# Shaping a minibinder for a Chloroflexota response regulator

The target is a response regulator transcription factor from Chloroflexota.

Target sequence: MGSPKARILIADPDADIGESLRLYFEANGYEVQTIEREGDITRTARSWQPHAILISDEFGDKDPFRVCQELLDDTLTGHIPVIMLLHLNERHARLTALEAGASDIVVKPFDIEELCLRVEATIRLSTLQMGM

Starting binder sequence: MSKEELEKLLEEYKKKVEETYEELKSDDEELQEWQKKVKGAFFRILEKYAKYALEYGLTLDEARDNFEKILNFFRAFLIALKKEHKEEQEAANQ

Here is the predicted structure of the unmutated complex.
Amino acid sequence: MGSPKARILIADPDADIGESLRLYFEANGYEVQTIEREGDITRTARSWQPHAILISDEFGDKDPFRVCQELLDDTLTGHIPVIMLLHLNERHARLTALEAGASDIVVKPFDIEELCLRVEATIRLSTLQMGM
Amino acid sequence: MSKEELEKLLEEYKKKVEETYEELKSDDEELQEWQKKVKGAFFRILEKYAKYALEYGLTLDEARDNFEKILNFFRAFLIALKKEHKEEQEAANQ
Repeated sequence: MGSPKARILIADPDADIGESLRLYFEANGYEVQTIEREGDITRTARSWQPHAILISDEFGDKDPFRVCQELLDDTLTGHIPVIMLLHLNERHARLTALEAGASDIVVKPFDIEELCLRVEATIRLSTLQMGM
Repeated sequence: MSKEELEKLLEEYKKKVEETYEELKSDDEELQEWQKKVKGAFFRILEKYAKYALEYGLTLDEARDNFEKILNFFRAFLIALKKEHKEEQEAANQ
């Protein structure tokens, strides 16, 4: 198996969505881990150092935007871009995600090819910024 | 949108998922069994988004758009699985 394009961490409590995303991204050359419960996300992000994290707004007990903010405030994970997956296309939710520091927002259900391109672009931009 | 209209639309898209599976299913028994599991997952995803449509008061057109995106994801996934499997078999055969 050749080297993967990048590592993606997917945090979604819905196992059908999470597994479908994992398998799709793996088929497109990415290495993927999925997390269904909040307790593991910071530890995994610190140790595995994904190149991007996808977080569903259904993830976490009460405040998935807090999860995003905590990752971005953490010295070991704050460089990793976060893409929020929102289950409703509402202006307040989109603004809250951006205020929490999300690099991009995608509304569910997503166009999977568009999501893959957005993830690739996010990783590429983040990598170029770090290499400068 | 009435619950009855949404249920009819949901059944329409479940049928489309089944038709897509039949169109793209592999001759390889192991891959076909995997594709069946994915089909089941997409039935559940459709059901989840039908529930959201009722809960959040979506129009029938909005629900249809959501179901179309889910159907397109299923199709793209089956195509990707077949491509990956073919490449693995070609590598194994030297």

Every structure and every effect on binding described here is computed, not measured.

## 1. F42->W

What does F42->W, in the binder's second helix, do to the starting design?

Prediction: A large loss. F42 rests against target S20, but with tryptophan the binder has no reliable placement. The larger ring may not fit so close to the target's helix. The starting design remains the current lead.

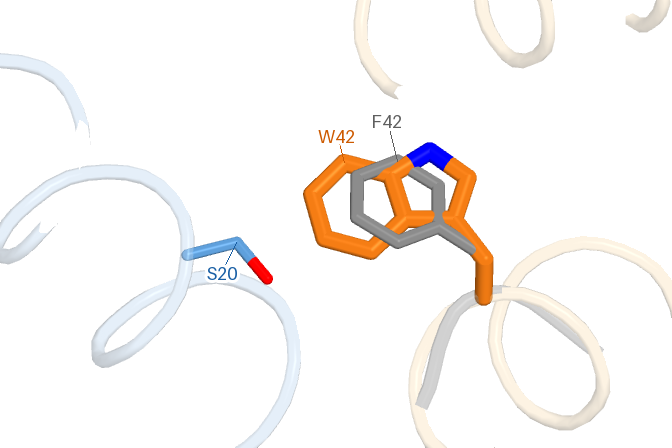
F42->W overlaid on the earlier pose near target S20, with the old side chain gray, the new one orange and the target blue. The close-ups each come from a single predicted structure, whose polar contacts are dashed; the text goes by what most predictions agree on, which may be fewer bonds.

## 2. A41->Y

How does the neighbouring swap A41->Y fare?

Prediction: This design is expected to be a much weaker binder. The methyl group of A41 touches target D16, and tyrosine leaves the bound arrangement uncertain. There is probably too little room for a ring.

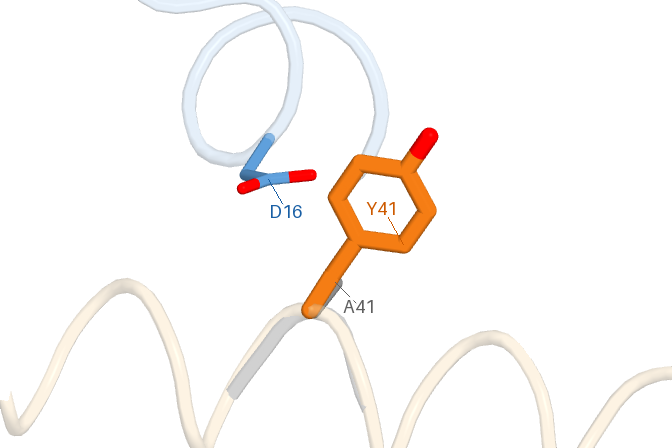
A41->Y overlaid on the earlier pose, beside target D16.

## 3. W34->L

What follows from W34->L, earlier in helix 2?

Prediction: A loss in predicted binding. W34 only grazes target L23, yet the leucine design cannot be placed with confidence. So marginal a contact does not explain the result.

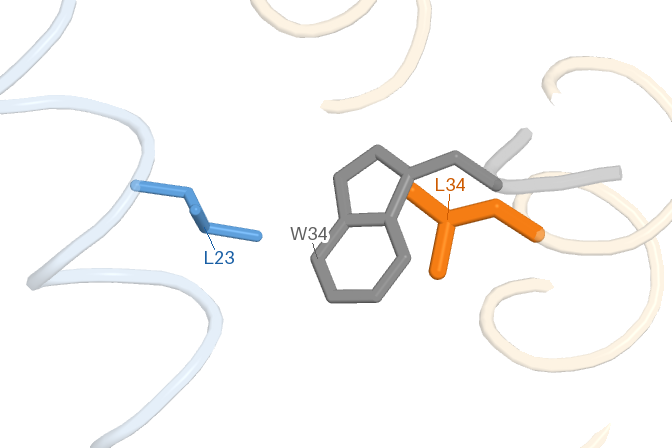
W34->L beside target L23.

## 4. Y56->R

Further along helix 2, what is the effect of Y56->R?

Prediction: Much weaker binding is expected. Y56 lies against target L88, whereas the arginine design finds no dependable position. A flexible, charged side chain may be a poorer partner for that leucine.

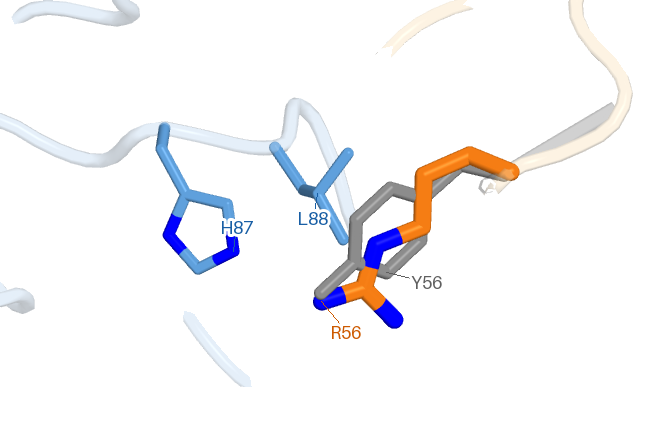
Y56->R overlaid on the earlier pose, with target H87 and L88.

## 5. K48->N

What happens when K48->N puts a neutral amide in helix 2?

Prediction: The predicted loss is large. K48 forms salt bridges with target D14 and E58, and the complex becomes uncertain without it. Asparagine is shorter and uncharged, so it presumably cannot engage both acids.

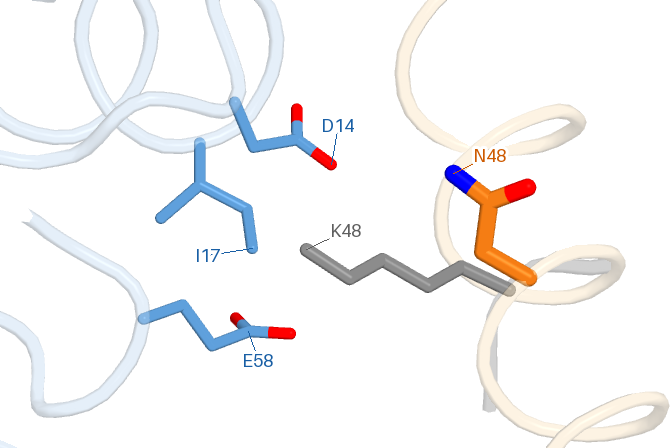
K48->N overlaid on the earlier pose, with target D14, I17 and E58.

## 6. Y49->N

And the same amide one position along, Y49->N?

Prediction: Again, a large loss. Y49 sits against K108 and P109 in a target loop, while the asparagine design has no well-defined fit. The ring likely offers that loop a broad surface that a small amide cannot supply.

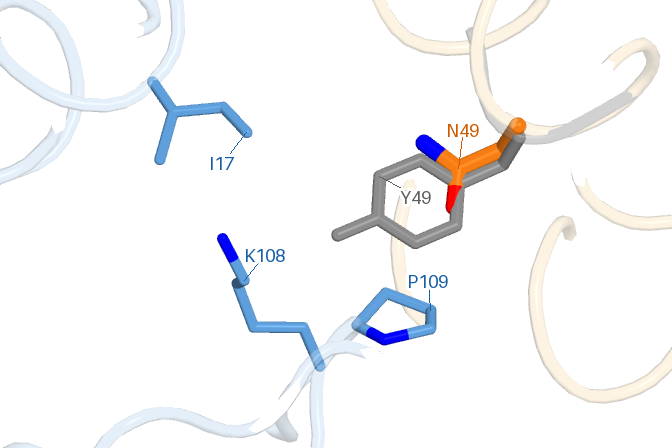
Y49->N overlaid on the earlier pose, with target I17, K108 and P109.

## 7. K48->R

How does K48->R, one positive residue for another, compare with the current lead?

Prediction: It is expected to be a weaker binder. No trustworthy structure shows whether arginine inherits the bridges to target D14 and E58. The loss is smaller than with asparagine, suggesting that charge helps but lysine's shape matters too.

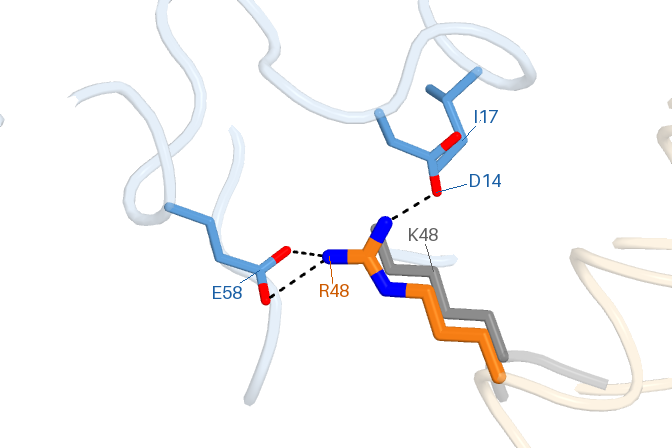
K48->R with target D14, I17 and E58.

## 8. Y56->L

What if Y56->L trades the aromatic ring for a branched aliphatic side chain?

Prediction: A large predicted loss follows. Tyrosine's contact with target L88 gives way to an unresolved binding mode, as it does with arginine. In the starting design, hydrophobic character alone appears insufficient here.

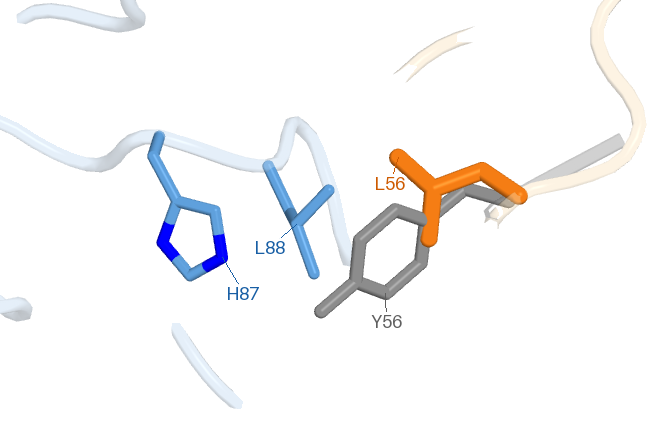
Y56->L with target H87 and L88.

## 9. I45->R

How does the binder respond to I45->R in helix 2?

Prediction: It is expected to bind far more weakly. I45 nestles against target D16 and I17, and no convincing complex emerges with arginine. Although arginine could in principle pair with D16, the spot seems to need compact, nonpolar packing.

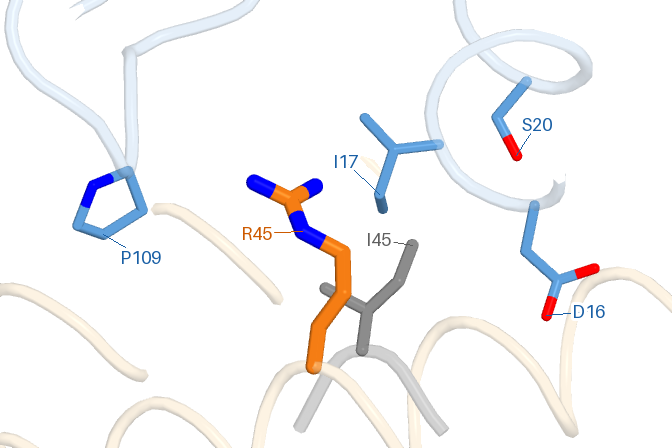
I45->R with target D16, I17, S20 and P109.

## 10. E84->K

Turning to helix 3, what does the charge reversal E84->K bring?

Prediction: A large gain. Both glutamate and lysine touch target A27, but elsewhere binder Y52 adds packing against target E58, and binder K69 against target F110. Lysine may be better suited to the nearby acid, target E26, although no salt bridge appears. This design becomes the current lead.

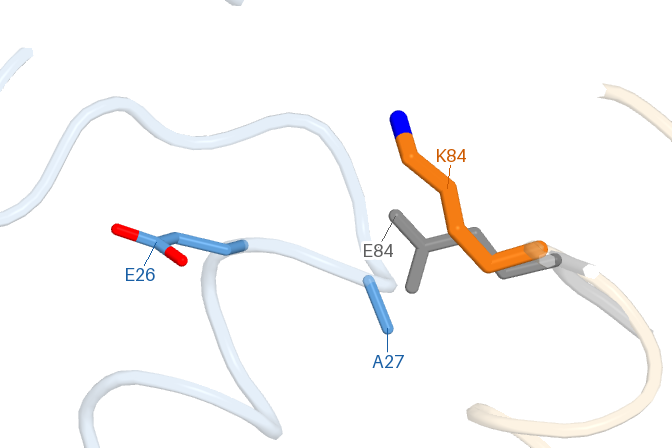
E84->K with target E26 and A27.

## 11. A76->V

With K84 carried forward, what comes of A76->V in helix 3?

Prediction: Essentially no change. Alanine meets target Y24, and valine keeps that contact while also reaching target I112. The extra bulk seems to fit without adding a benefit, and A76 stays.

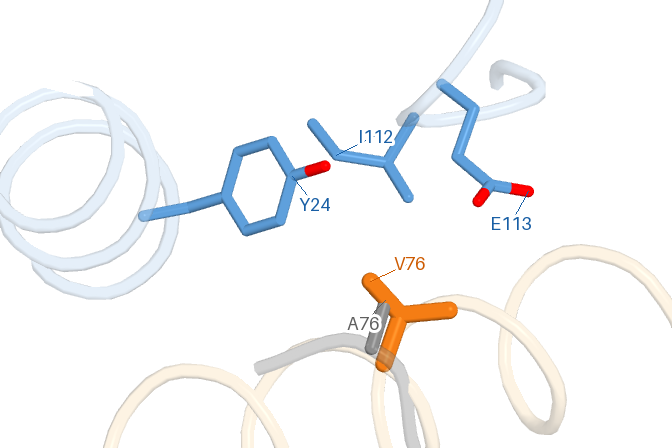
A76->V with target Y24, I112 and E113.

## 12. Y52->R

Back in helix 2, where does Y52->R leave the design?

Prediction: About level with the current lead. Y52 hydrogen-bonds to target E58 and leans on both E58 and H87. Arginine instead forms a salt bridge with E58, while binder K48 loses its own bridge to that acid and its unfavorable proximity to target K108. These changes may cancel out, and Y52 is kept.

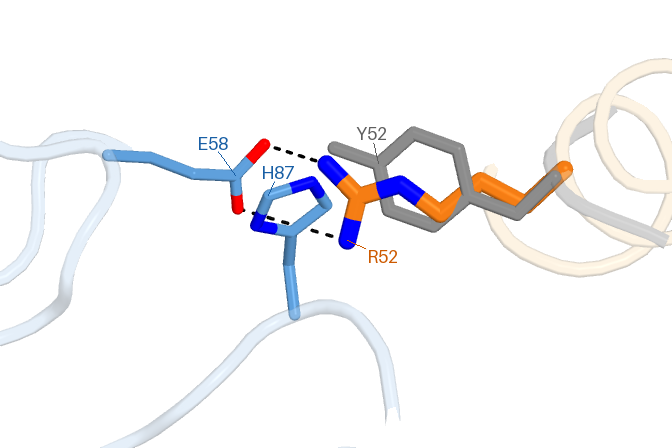
Y52->R with target E58 and H87.

## 13. A80->T

What should we expect from A80->T in helix 3?

Prediction: Modelled binding is about the same. Alanine touches target Y24, whereas threonine touches target A27. One small contact apparently substitutes for another, and the swap is not adopted.

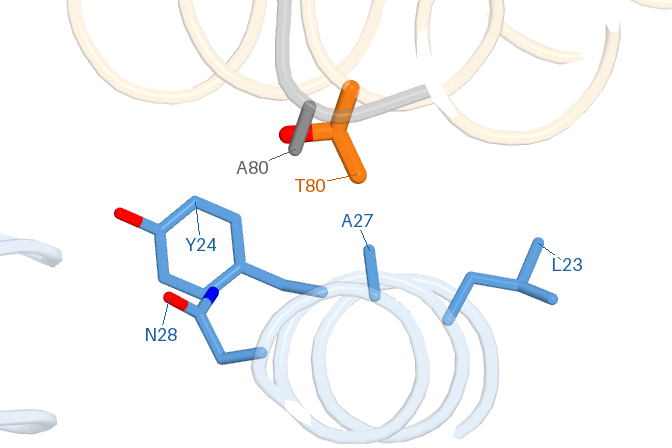
A80->T with target L23, Y24, A27 and N28.

## 14. W34->L

What does W34->L do when made in the current lead?

Prediction: This time the design is expected to be a stronger binder. Leucine, like tryptophan, merely brushes target L23, so the contacts offer no explanation. The same swap gives a predicted loss in design 3, before K84 is present, showing how an effect can depend on the rest of the sequence. The current lead now carries W34->L/E84->K.

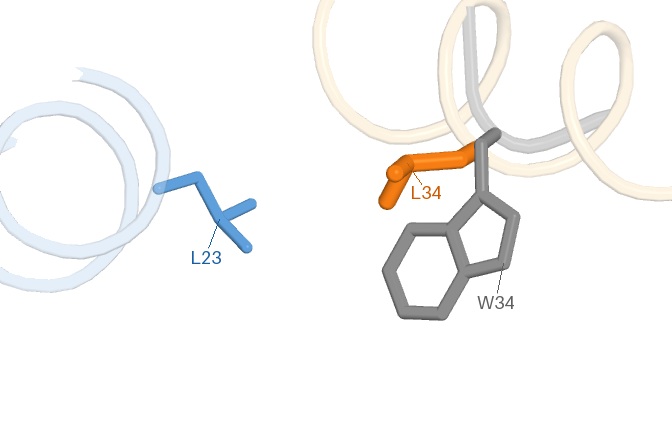
W34->L beside target L23.

## 15. Y56->E

How does Y56->E, placing an acid in helix 2, turn out?

Prediction: No appreciable change. In the current lead, Y56 hydrogen-bonds to target H87 and lies against H87 and L88. Glutamate retains only the L88 contact and sits near the like charge of target E90. The contacts do not explain why this is tolerated, and Y56 remains.

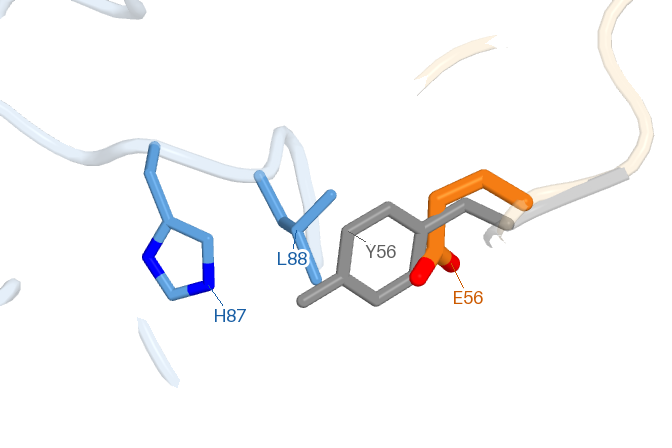
Y56->E with target H87 and L88.

## 16. F77->V

What happens when F77->V shrinks a side chain in helix 3?

Prediction: A gain in predicted binding. F77 contacts target L23 and Y24, while valine contacts S20 and L23. Around it, binder A76 gains contact with target Y24 as binder F73 and A80 lose theirs, and binder L81 reaches target L23. The smaller residue may let the helices settle together more comfortably. V77 joins the current lead.

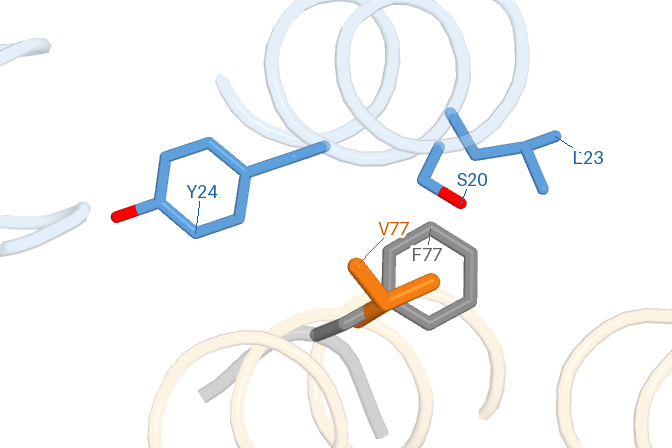
F77->V with target S20, L23 and Y24.

## 17. V77->R

At the same position, what about V77->R?

Prediction: A much weaker binder is expected. Arginine preserves the contacts with target S20 and L23 and adds a hydrogen bond to S20. However, packing is lost between binder Y52 and target E58, and between binder K84 and target A27. Accommodating a long, charged side chain probably costs more than the hydrogen bond returns, and V77 stays.

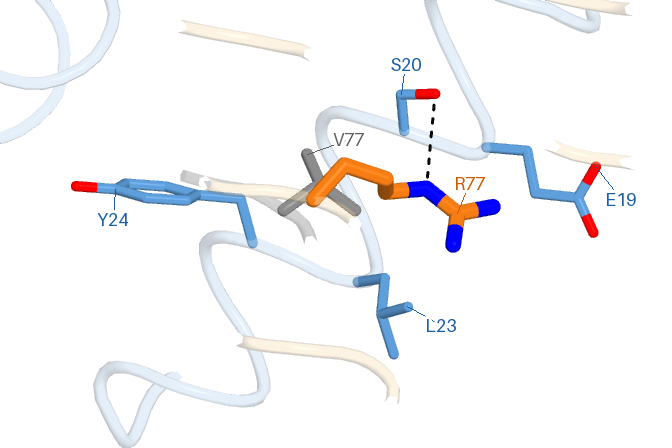
V77->R with target E19, S20, L23 and Y24.

## 18. Y56->I

How does Y56->I in helix 2 compare with the current lead?

Prediction: Expected binding is roughly unchanged. Tyrosine touches target H87 and L88, while isoleucine makes no lasting contact. Binder Y49 picks up packing and a hydrogen bond with target H87, perhaps compensating, while binder Y52 loses both kinds of contact with target E58. The swap is not kept.

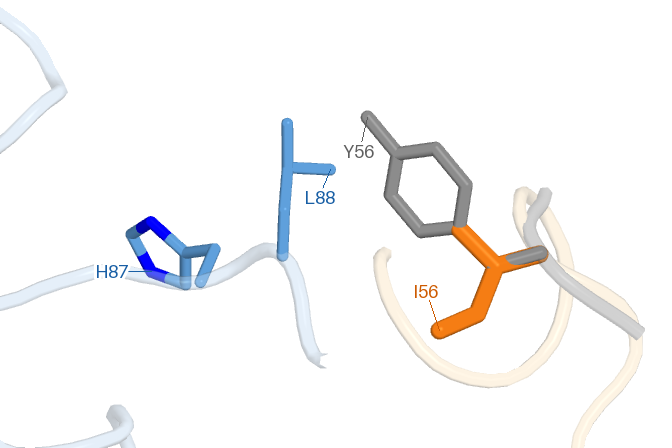
Y56->I with target H87 and L88.

## What does this target want from a binder?

The best overall is design 16, which carries W34->L/F77->V/E84->K. Its interface is predicted with confidence, and it is expected to be a much stronger binder than the start.

Final binder sequence: MSKEELEKLLEEYKKKVEETYEELKSDDEELQELQKKVKGAFFRILEKYAKYALEYGLTLDEARDNFEKILNFFRAVLIALKKKHKEEQEAANQ

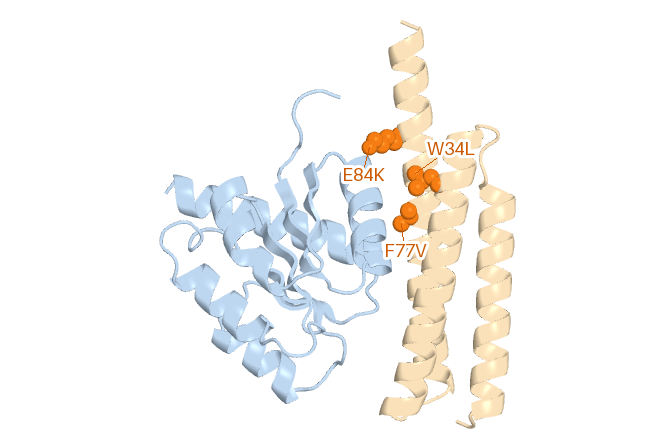
The final complex, with the target pale blue, the binder pale orange and the side chains of W34->L/F77->V/E84->K as orange spheres.

On binder helix 2, the predictions favor a small residue at 41 against target D16, phenylalanine over tryptophan at 42 against target S20, and a nonpolar side chain at 45 against target D16 and I17. They prefer lysine at 48 for the target acids D14 and E58, and tyrosine at 49 for target K108 and P109. Position 52 can meet target E58 with either tyrosine or arginine.

Tyrosine is the safest choice at binder position 56. Arginine and leucine bring large predicted losses in the starting design, whereas glutamate and isoleucine make little difference in later ones, possibly because an improved interface relies less on this spot. Leucine at 34 is also conditional, being favored only with K84 present.

On binder helix 3, the predictions favor compact, nonpolar valine at 77 against target S20 and L23, and lysine over glutamate at 84 beside target A27. Slightly larger residues at 76 and 80 add no evident benefit. Binder F73 spans target S20, L21, F110 and I112, binder N66, K69 and I70 gather around target P109, and binder R44 on helix 2 pairs with target D16, though no swap tests these positions.

The predictions argue against extra bulk at binder positions 41 and 42, asparagine at 48 or 49, and arginine at 45, 48 or 77. An added contact is not enough by itself to give a predicted gain, so each swap is best judged by what happens across the whole interface.